# A helical minibinder against a ribosomal subunit interface protein

The target is a ribosomal subunit interface protein from the Parcubacteria group, possibly a single domain of it.

Target sequence: MKVNFTFKNLLPSERDFVQKYFSVDSKLGKIQSIVNRLNPDVTLEMHAEKFARKKAYKVSLLLQKPLNLFVFEDDHTLQEAIDLAKDKLLERLKKLWDKQKYNIGGRRQEVIRSV

Starting binder: SSSSSFIFALLNAIYEKIYEKFFQREEEEEEEEEGGAEERRRRRRRRRERQEELEEIFERLLRRLLAA

Computed backbone of the complex, before any changes:
Amino acid sequence: MKVNFTFKNLLPSERDFVQKYFSVDSKLGKIQSIVNRLNPDVTLEMHAEKFARKKAYKVSLLLQKPLNLFVFEDDHTLQEAIDLAKDKLLERLKKLWDKQKYNIGGRRQEVIRSV
Amino acid sequence: SSSSSFIFALLNAIYEKIYEKFFQREEEEEEEEEGGAEERRRRRRRRRERQEELEEIFERLLRRLLAA
């Protein structure tokens, strides 16, 4: 799984934090494991942004075609926004994985196509 | 594909505008009702539900635009 980062209104130190923190967490490993079983050639797009007039950060994640999963979270801290977004994406992926496993009766999953 | 990245940027911009109208107002209301734990939990649940609805709409839009 390839990860692409985009940023808006983040300081250089904040951008560096996002890239390091996002990449070293065990949650990303769990996400990558499920994505690789569903479609190994998927790109994850990660956007982190600071709102100009509010003490809030937004993190959004997009898993590209064929999964087409989009999640976003915001928080007053960058770390928590990242954690919340990862949790939501992982929750969505687990639901997709369980649904595929149920439909196949426990057989090895094939690539999920976008609905 | 560059189409996916463009759509992602558009979705993020739309979310920014929606955040200013709806989610910022909820934060201000939460601050005003400081100490009301049940009401704070209910507001966070409503916010999460609205975010999930918006995410589903954006995912449908993404699928339509990329299916071509």
């Amino acid at each position: 799984m390839k990860v692409n980062f985009t940023f808006k209104n983040l300081l250089p130190s904040e951008r560096d934090f996002v890239q390091k923190y996002f990449s070293v967490d065990s949650k990303l490993g769990k996400i990558q494991s499920i994505v690789n079983r569903l479609n190994p050639d998927v790109t994850l797009e990660m956007h982190a942004e600071k709102f100009a007039r509010k003490k809030a950060y937004k993190v959004s994640l997009l898993l590209q075609k064929p999964l087409n999963l989009f999640v976003f979270e915001d928080d007053h801290t960058l770390q928590e926004a990242i954690d919340l977004a990862k949790d939501k994406l992982l929750e969505r992926l687990k639901k997709l994985w369980d649904k595929q496993k149920y439909n196949i009766g426990g057989r090895r999953q094939e690539v999920i196509r976008s609905v | 594909s560059s189409s996916s990245s463009f759509i992602f940027a558009l979705l993020n911009a739309i979310y920014e505008k929606i955040y200013e109208k709806f989610f910022q107002r909820e934060e201000e209301e939460e601050e005003e009702e400081e100490g009301g734990a049940e009401e704070r939990r209910r507001r966070r649940r409503r916010r999460r539900e609205r975010q999930e609805e918006l995410e589903e709409i954006f995912e449908r839009l993404l699928r339509r635009l990329l299916a071509a």

The 68-residue binder lays two helices across the target's strands. In the first, Phe8, Leu11 and Tyr15 cover a surface that includes target Leu62, Phe70 and Phe72. In the second, Leu54 and Phe58 meet the same phenylalanines, while Glu55 and Glu59 reach target Lys88 and Arg92 on a helix.

All structures here are modeled, so every effect on binding is a prediction rather than a measurement. Each trial is compared with the template, the best design so far.

## Trial 1: Glu16Pro and Leu54Glu

Predicted affinity falls. In the template, binder Glu16 forms a salt bridge with target Lys8, and binder Leu54 rests on target Phe72. The variant has no reliable pose. Proline may disrupt the first helix, and glutamate puts charge against an aromatic face.

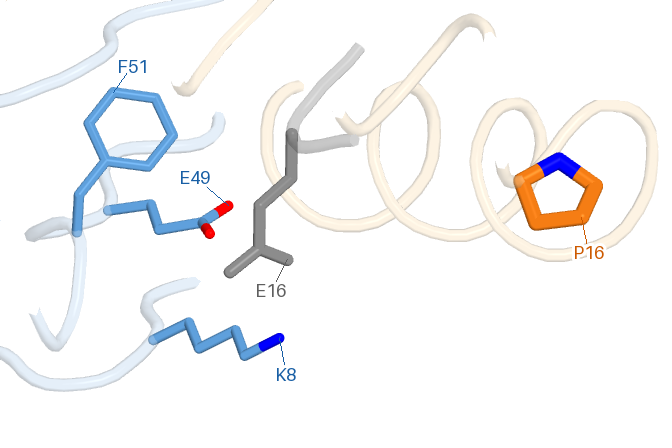
Glu16Pro, laid onto the earlier pose, near target Lys8, Glu49 and Phe51, with the old side chain gray, the new one orange and target residues blue. Dashes in these pictures mark polar contacts in a single prediction; the discussion ignores those that don't recur across predictions.

## Trial 2: Phe8Gly and Gln24Arg

The pair is inferior by the score. Binder Phe8 spans a patch including target Glu45, His47, Leu62 and Phe70, while binder Gln24 touches target Lys54. The variant cannot be placed confidently. Glycine removes the side chain and may loosen the helix, while arginine could repel the lysine.

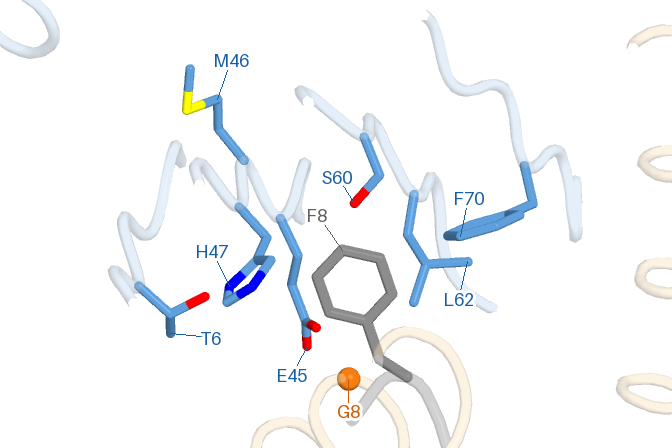
Phe8Gly with target Glu45, His47, Leu62 and Phe70.

## Trial 3: Leu66Gln

Predicted affinity is essentially unchanged. Binder Leu66 only grazes target Lys65 and Asn68, whereas glutamine lies against the former and hydrogen-bonds to the latter. Small contacts disappear elsewhere, perhaps offsetting this, and the template stays.

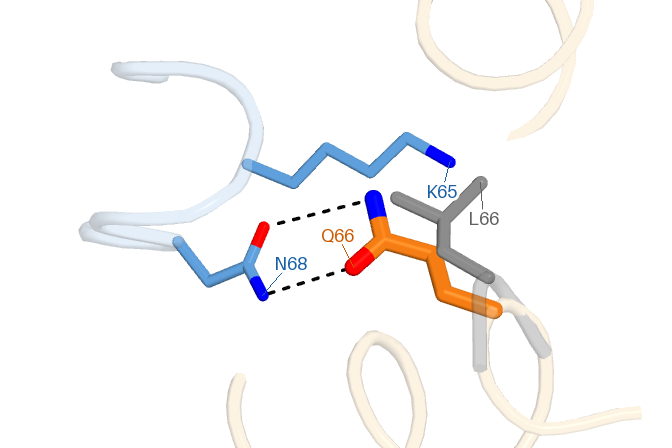
Leu66Gln beside target Lys65 and Asn68.

## Trial 4: Arg48Glu and Glu55Leu

The predicted effect is negative. Binder Arg48 pairs with target Glu91, and binder Glu55 bridges to target Lys88 and Arg92 while hydrogen-bonding to the backbone of target Phe72. No dependable pose emerges, plausibly because one attraction becomes a repulsion and leucine can make none of those polar bonds.

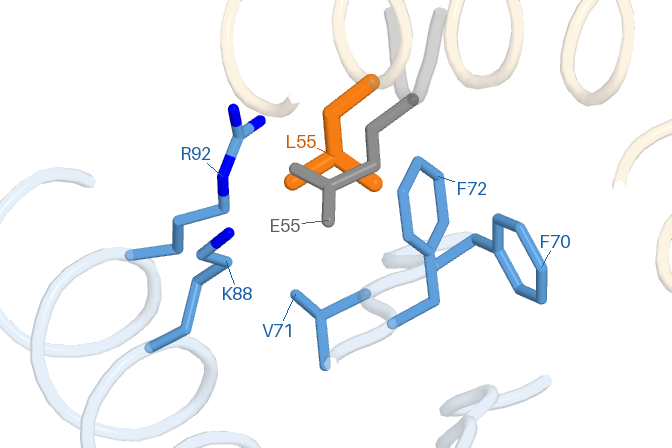
Glu55Leu with target Phe72, Lys88 and Arg92.

## Trial 5: Arg48Gln and Glu55Asp

This variant is level with the template by the score and is not kept. Binder Gln48 makes no lasting contact. Binder Asp55 no longer reaches the target's strand but retains both salt bridges. Alongside trial 4, this suggests that the charge at 55 matters more than its reach, and that the bridge at 48 is dispensable.

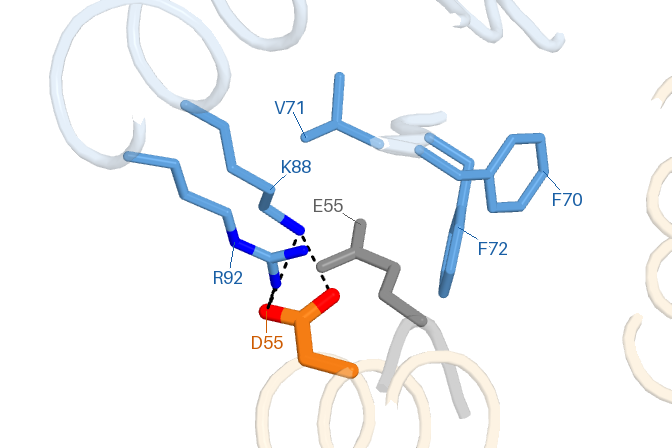
Glu55Asp with target Phe72, Lys88 and Arg92.

## Trial 6: Gln24Met and Arg47Glu

Predicted affinity drops. The variant's pose is uncertain. Binder Gln24's contact with target Lys54 vanishes harmlessly in trials 3 and 5, so the likelier cause is position 47, where a salt bridge to target Asp74 gives way to like charges.

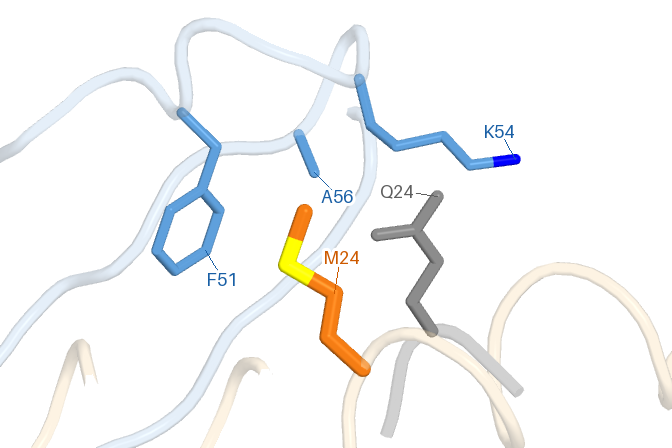
Gln24Met near target Phe51, Lys54 and Ala56.

## Trial 7: Asn12Met and Tyr15Phe

The predicted effect is neutral, and the template stands. Binder Met12 still touches target His47 but lacks the asparagine's hydrogen bonds to target Lys58 and Ser60. Binder Phe15 cannot hydrogen-bond to target Asp74, yet the pose shifts and binder Tyr19 takes over that bond, which may compensate.

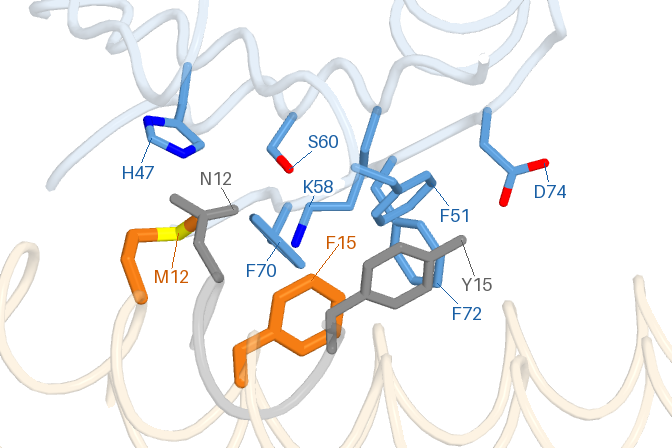
Tyr15Phe and Asn12Met with target His47, Lys58, Ser60, Phe72 and Asp74.

## Trial 8: Ser4Glu and Tyr15Phe

The variant is superior by the score and becomes the template. Binder Ser4 touches target Gln64, while the longer glutamate also reaches target Lys65 and hydrogen-bonds to its backbone. Binder Phe15 makes only light contact, and binder Tyr19 again takes up target Asp74. Trial 7 hints that Glu4 supplies the gain, though neither change is tested alone.

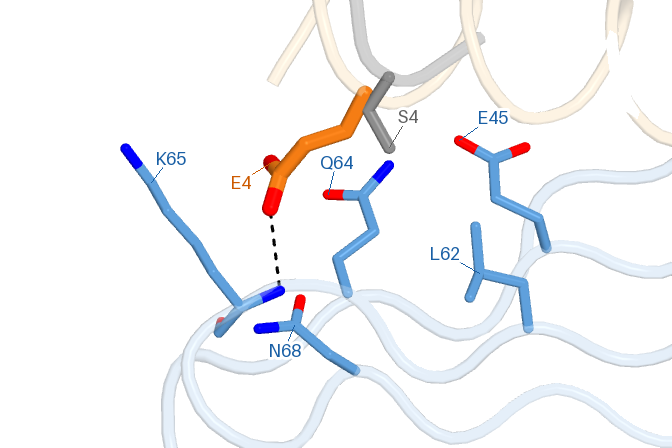
Ser4Glu near target Gln64 and Lys65.

## Trial 9: Phe58Met and Leu66Gln

Predicted affinity rises, and both changes carry forward. Binder Met58 keeps the ring's contact with target Phe70, and its flexibility may let the helices settle. Binder Gln66 hydrogen-bonds to the backbone of target Lys65, as binder Glu4 lets go of it. Leu66Gln is neutral on the earlier template, so the benefit may depend on its context.

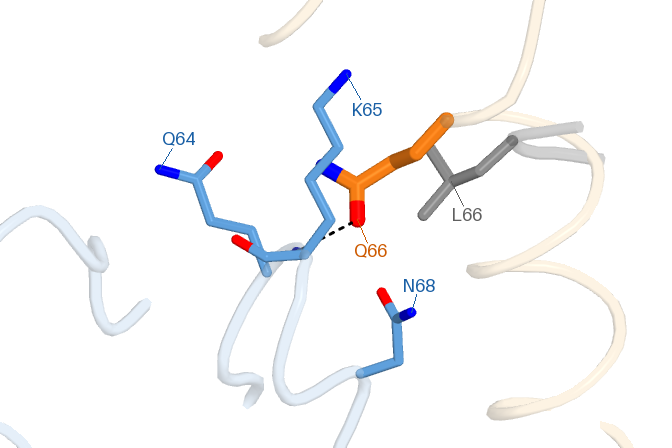
Leu66Gln with target Gln64, Lys65 and Asn68.

## Trial 10: Glu59Asn and Leu62Thr

Here the predicted effect is negative. Binder Asn59 retains the hydrogen bond to the backbone of target Phe70 but loses the glutamate's salt bridge with target Arg92. Binder Thr62 touches target Leu62 and Asn68, as leucine does. The lost charge pair is the more evident explanation, although threonine also favors a helix less.

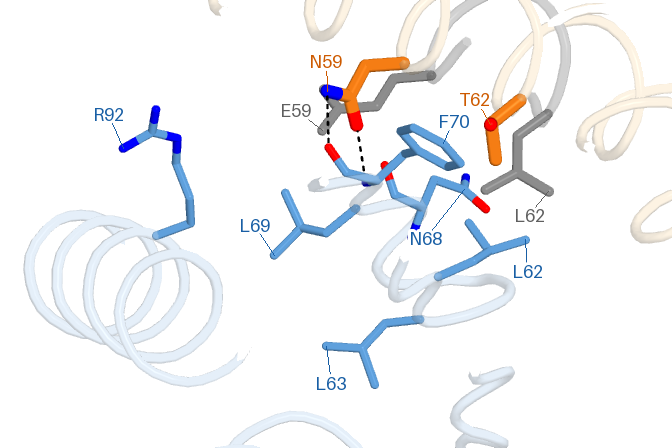
Glu59Asn and Leu62Thr with target Leu62, Asn68, Phe70 and Arg92.

## Trial 11: Phe8Thr

This single change is superior by the score and is adopted. By now binder Phe8 contacts only target Glu45 and Leu62. Threonine keeps both and adds a hydrogen bond to target Gln64, while binder Glu4 and Leu11 gain contacts nearby. A compact side chain with a hydroxyl seems to suit this partly polar patch, and unlike glycine it still offers a surface.

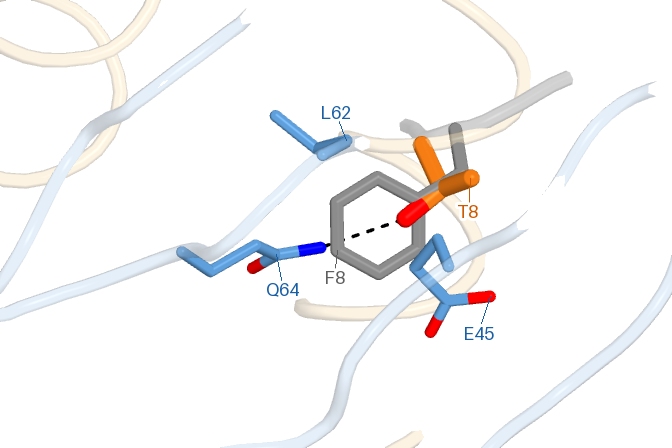
Phe8Thr with target Glu45, Leu62 and Gln64.

## Trial 12: Gln51Trp and Leu62Tyr

Predicted affinity falls sharply. Binder Trp51 lies on target Phe72, as glutamine does, and binder Tyr62 adds a hydrogen bond to the backbone of target Lys65. However, binder Glu4 loses its bond to target Gln64, and binder Thr8 leaves target Leu62. The large rings may crowd the first helix, though the contacts hardly explain so large a loss.

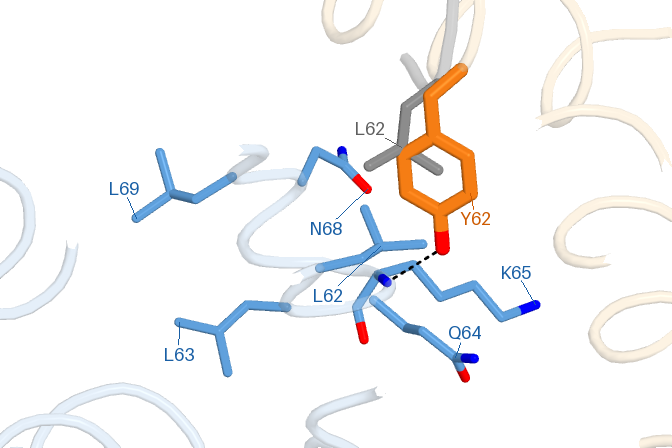
Leu62Tyr with target Leu62, Gln64, Lys65 and Asn68.

## Trial 13: Phe6Leu and Gln51Met

The predicted effect is positive, giving a new template. Binder position 6 has no stable target contact with either residue. Binder Met51 extends the glutamine's contact from target Phe72 to Glu73. A flexible nonpolar chain plausibly suits that ring, but an indirect contribution from Leu6 remains possible.

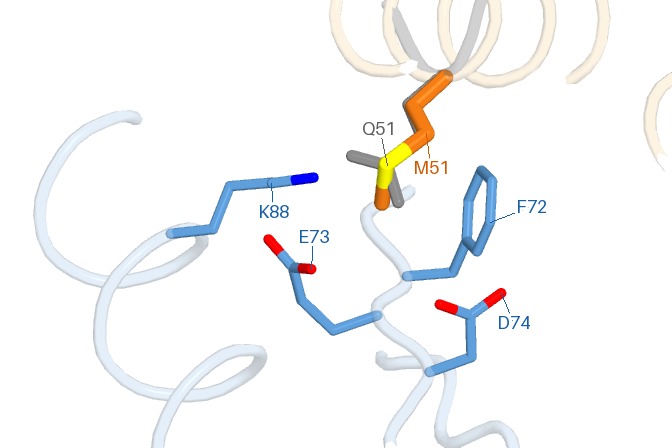
Gln51Met with target Phe72 and Glu73.

## Trial 14: Phe23Glu and Leu54Ile

Predicted affinity rises, and the template takes both changes. Binder Ile54 preserves the leucine's contact with target Phe72. Binder Glu23 gives up contacts with target Arg53 and Phe72 and sits near the like charge of target Asp74. These contacts do not account for the gain.

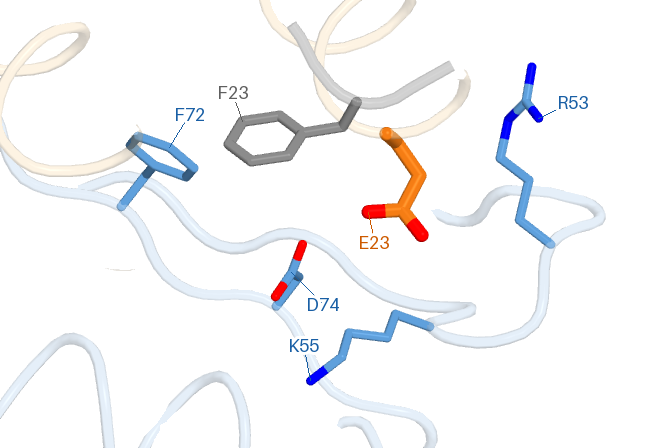
Phe23Glu near target Arg53, Phe72 and Asp74.

## Trial 15: Leu11Ala and Ala37Gly

By the score, this pair is inferior. Binder Leu11 rests on target Leu62, which alanine cannot reach. Binder position 37 is away from the interface, though glycine could weaken its helix. The lost hydrophobic contact is the more direct explanation.

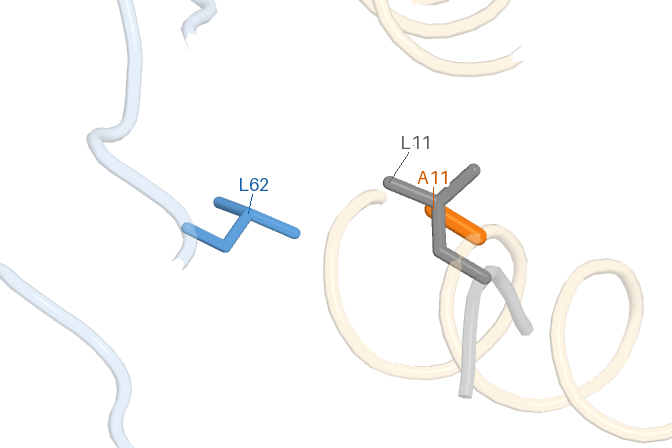
Leu11Ala beside target Leu62.

## Trial 16: Glu4Leu and Ile7Val

The predicted effect is strongly negative. Binder Leu4 still touches target Gln64, but the backbone hydrogen bond is gone, and the shorter binder Val7 loses the isoleucine's contact with that residue. Binder Thr8 also slips off target Leu62, suggesting that the start of the helix is less well seated.

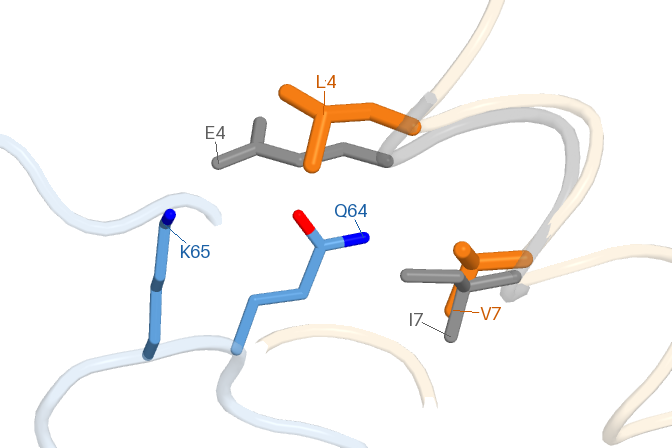
Glu4Leu and Ile7Val near target Gln64 and Lys65.

## Trial 17: Asn12Gly and Leu62Ala

Predicted affinity declines. Binder Asn12 only brushes the target, so glycine may cost mainly helix stability. Binder Ala62 keeps target Asn68 but loses target Gln64, as do binder Glu4's hydrogen bond and binder Ile7's contact. Leu62 may help support this cluster.

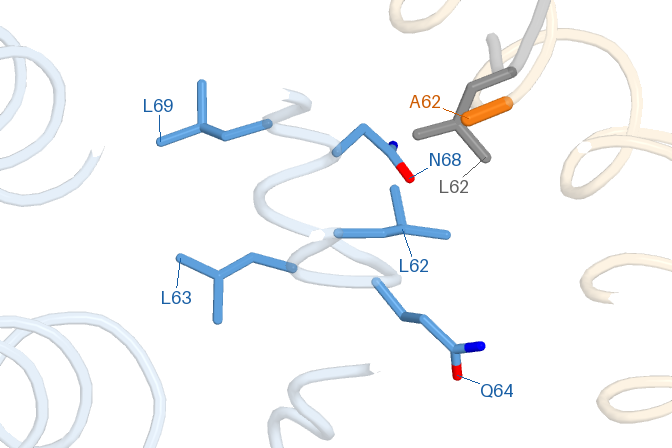
Leu62Ala with target Gln64 and Asn68.

## The final design

The best design is that of trial 14. It carries Ser4Glu, Phe6Leu, Phe8Thr, Tyr15Phe, Phe23Glu, Gln51Met, Leu54Ile, Phe58Met and Leu66Gln. It is far superior to the start by the score, and its interface is modeled with confidence.

Final binder: SSSESLITALLNAIFEKIYEKFEQREEEEEEEEEGGAEERRRRRRRRRERMEEIEEIMERLLRRLQAA

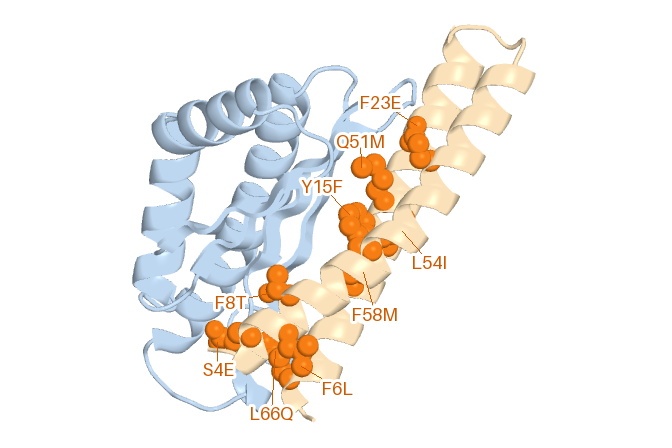
The final complex, with the target pale blue, the binder pale orange and side chains that differ from the start as orange spheres.

## What this target wants from a binder

The predictions favor nonpolar cover for target Phe70 and Phe72, supplied by binder Phe15, Met51, Ile54 and Met58, with Tyr19 also hydrogen-bonding to target Asp74. Around this patch they favor complementary charges: acids at binder 55 and 59 for target Lys88 and Arg92, and arginine at binder 47 for target Asp74.

Near target Leu62 and Gln64, they favor a close fit from binder Glu4, Ile7, Thr8, Leu11 and Leu62. Only Thr8 is shown to help on its own, so the other preferences are inferred from paired changes and contacts.

The same evidence argues against proline or glycine within the helices, charge at binder 54, and removing or reversing the charges at 47, 55 and 59. It also disfavors large rings at 51 and 62 together, and shortening the nonpolar side chains at 7, 11 and 62.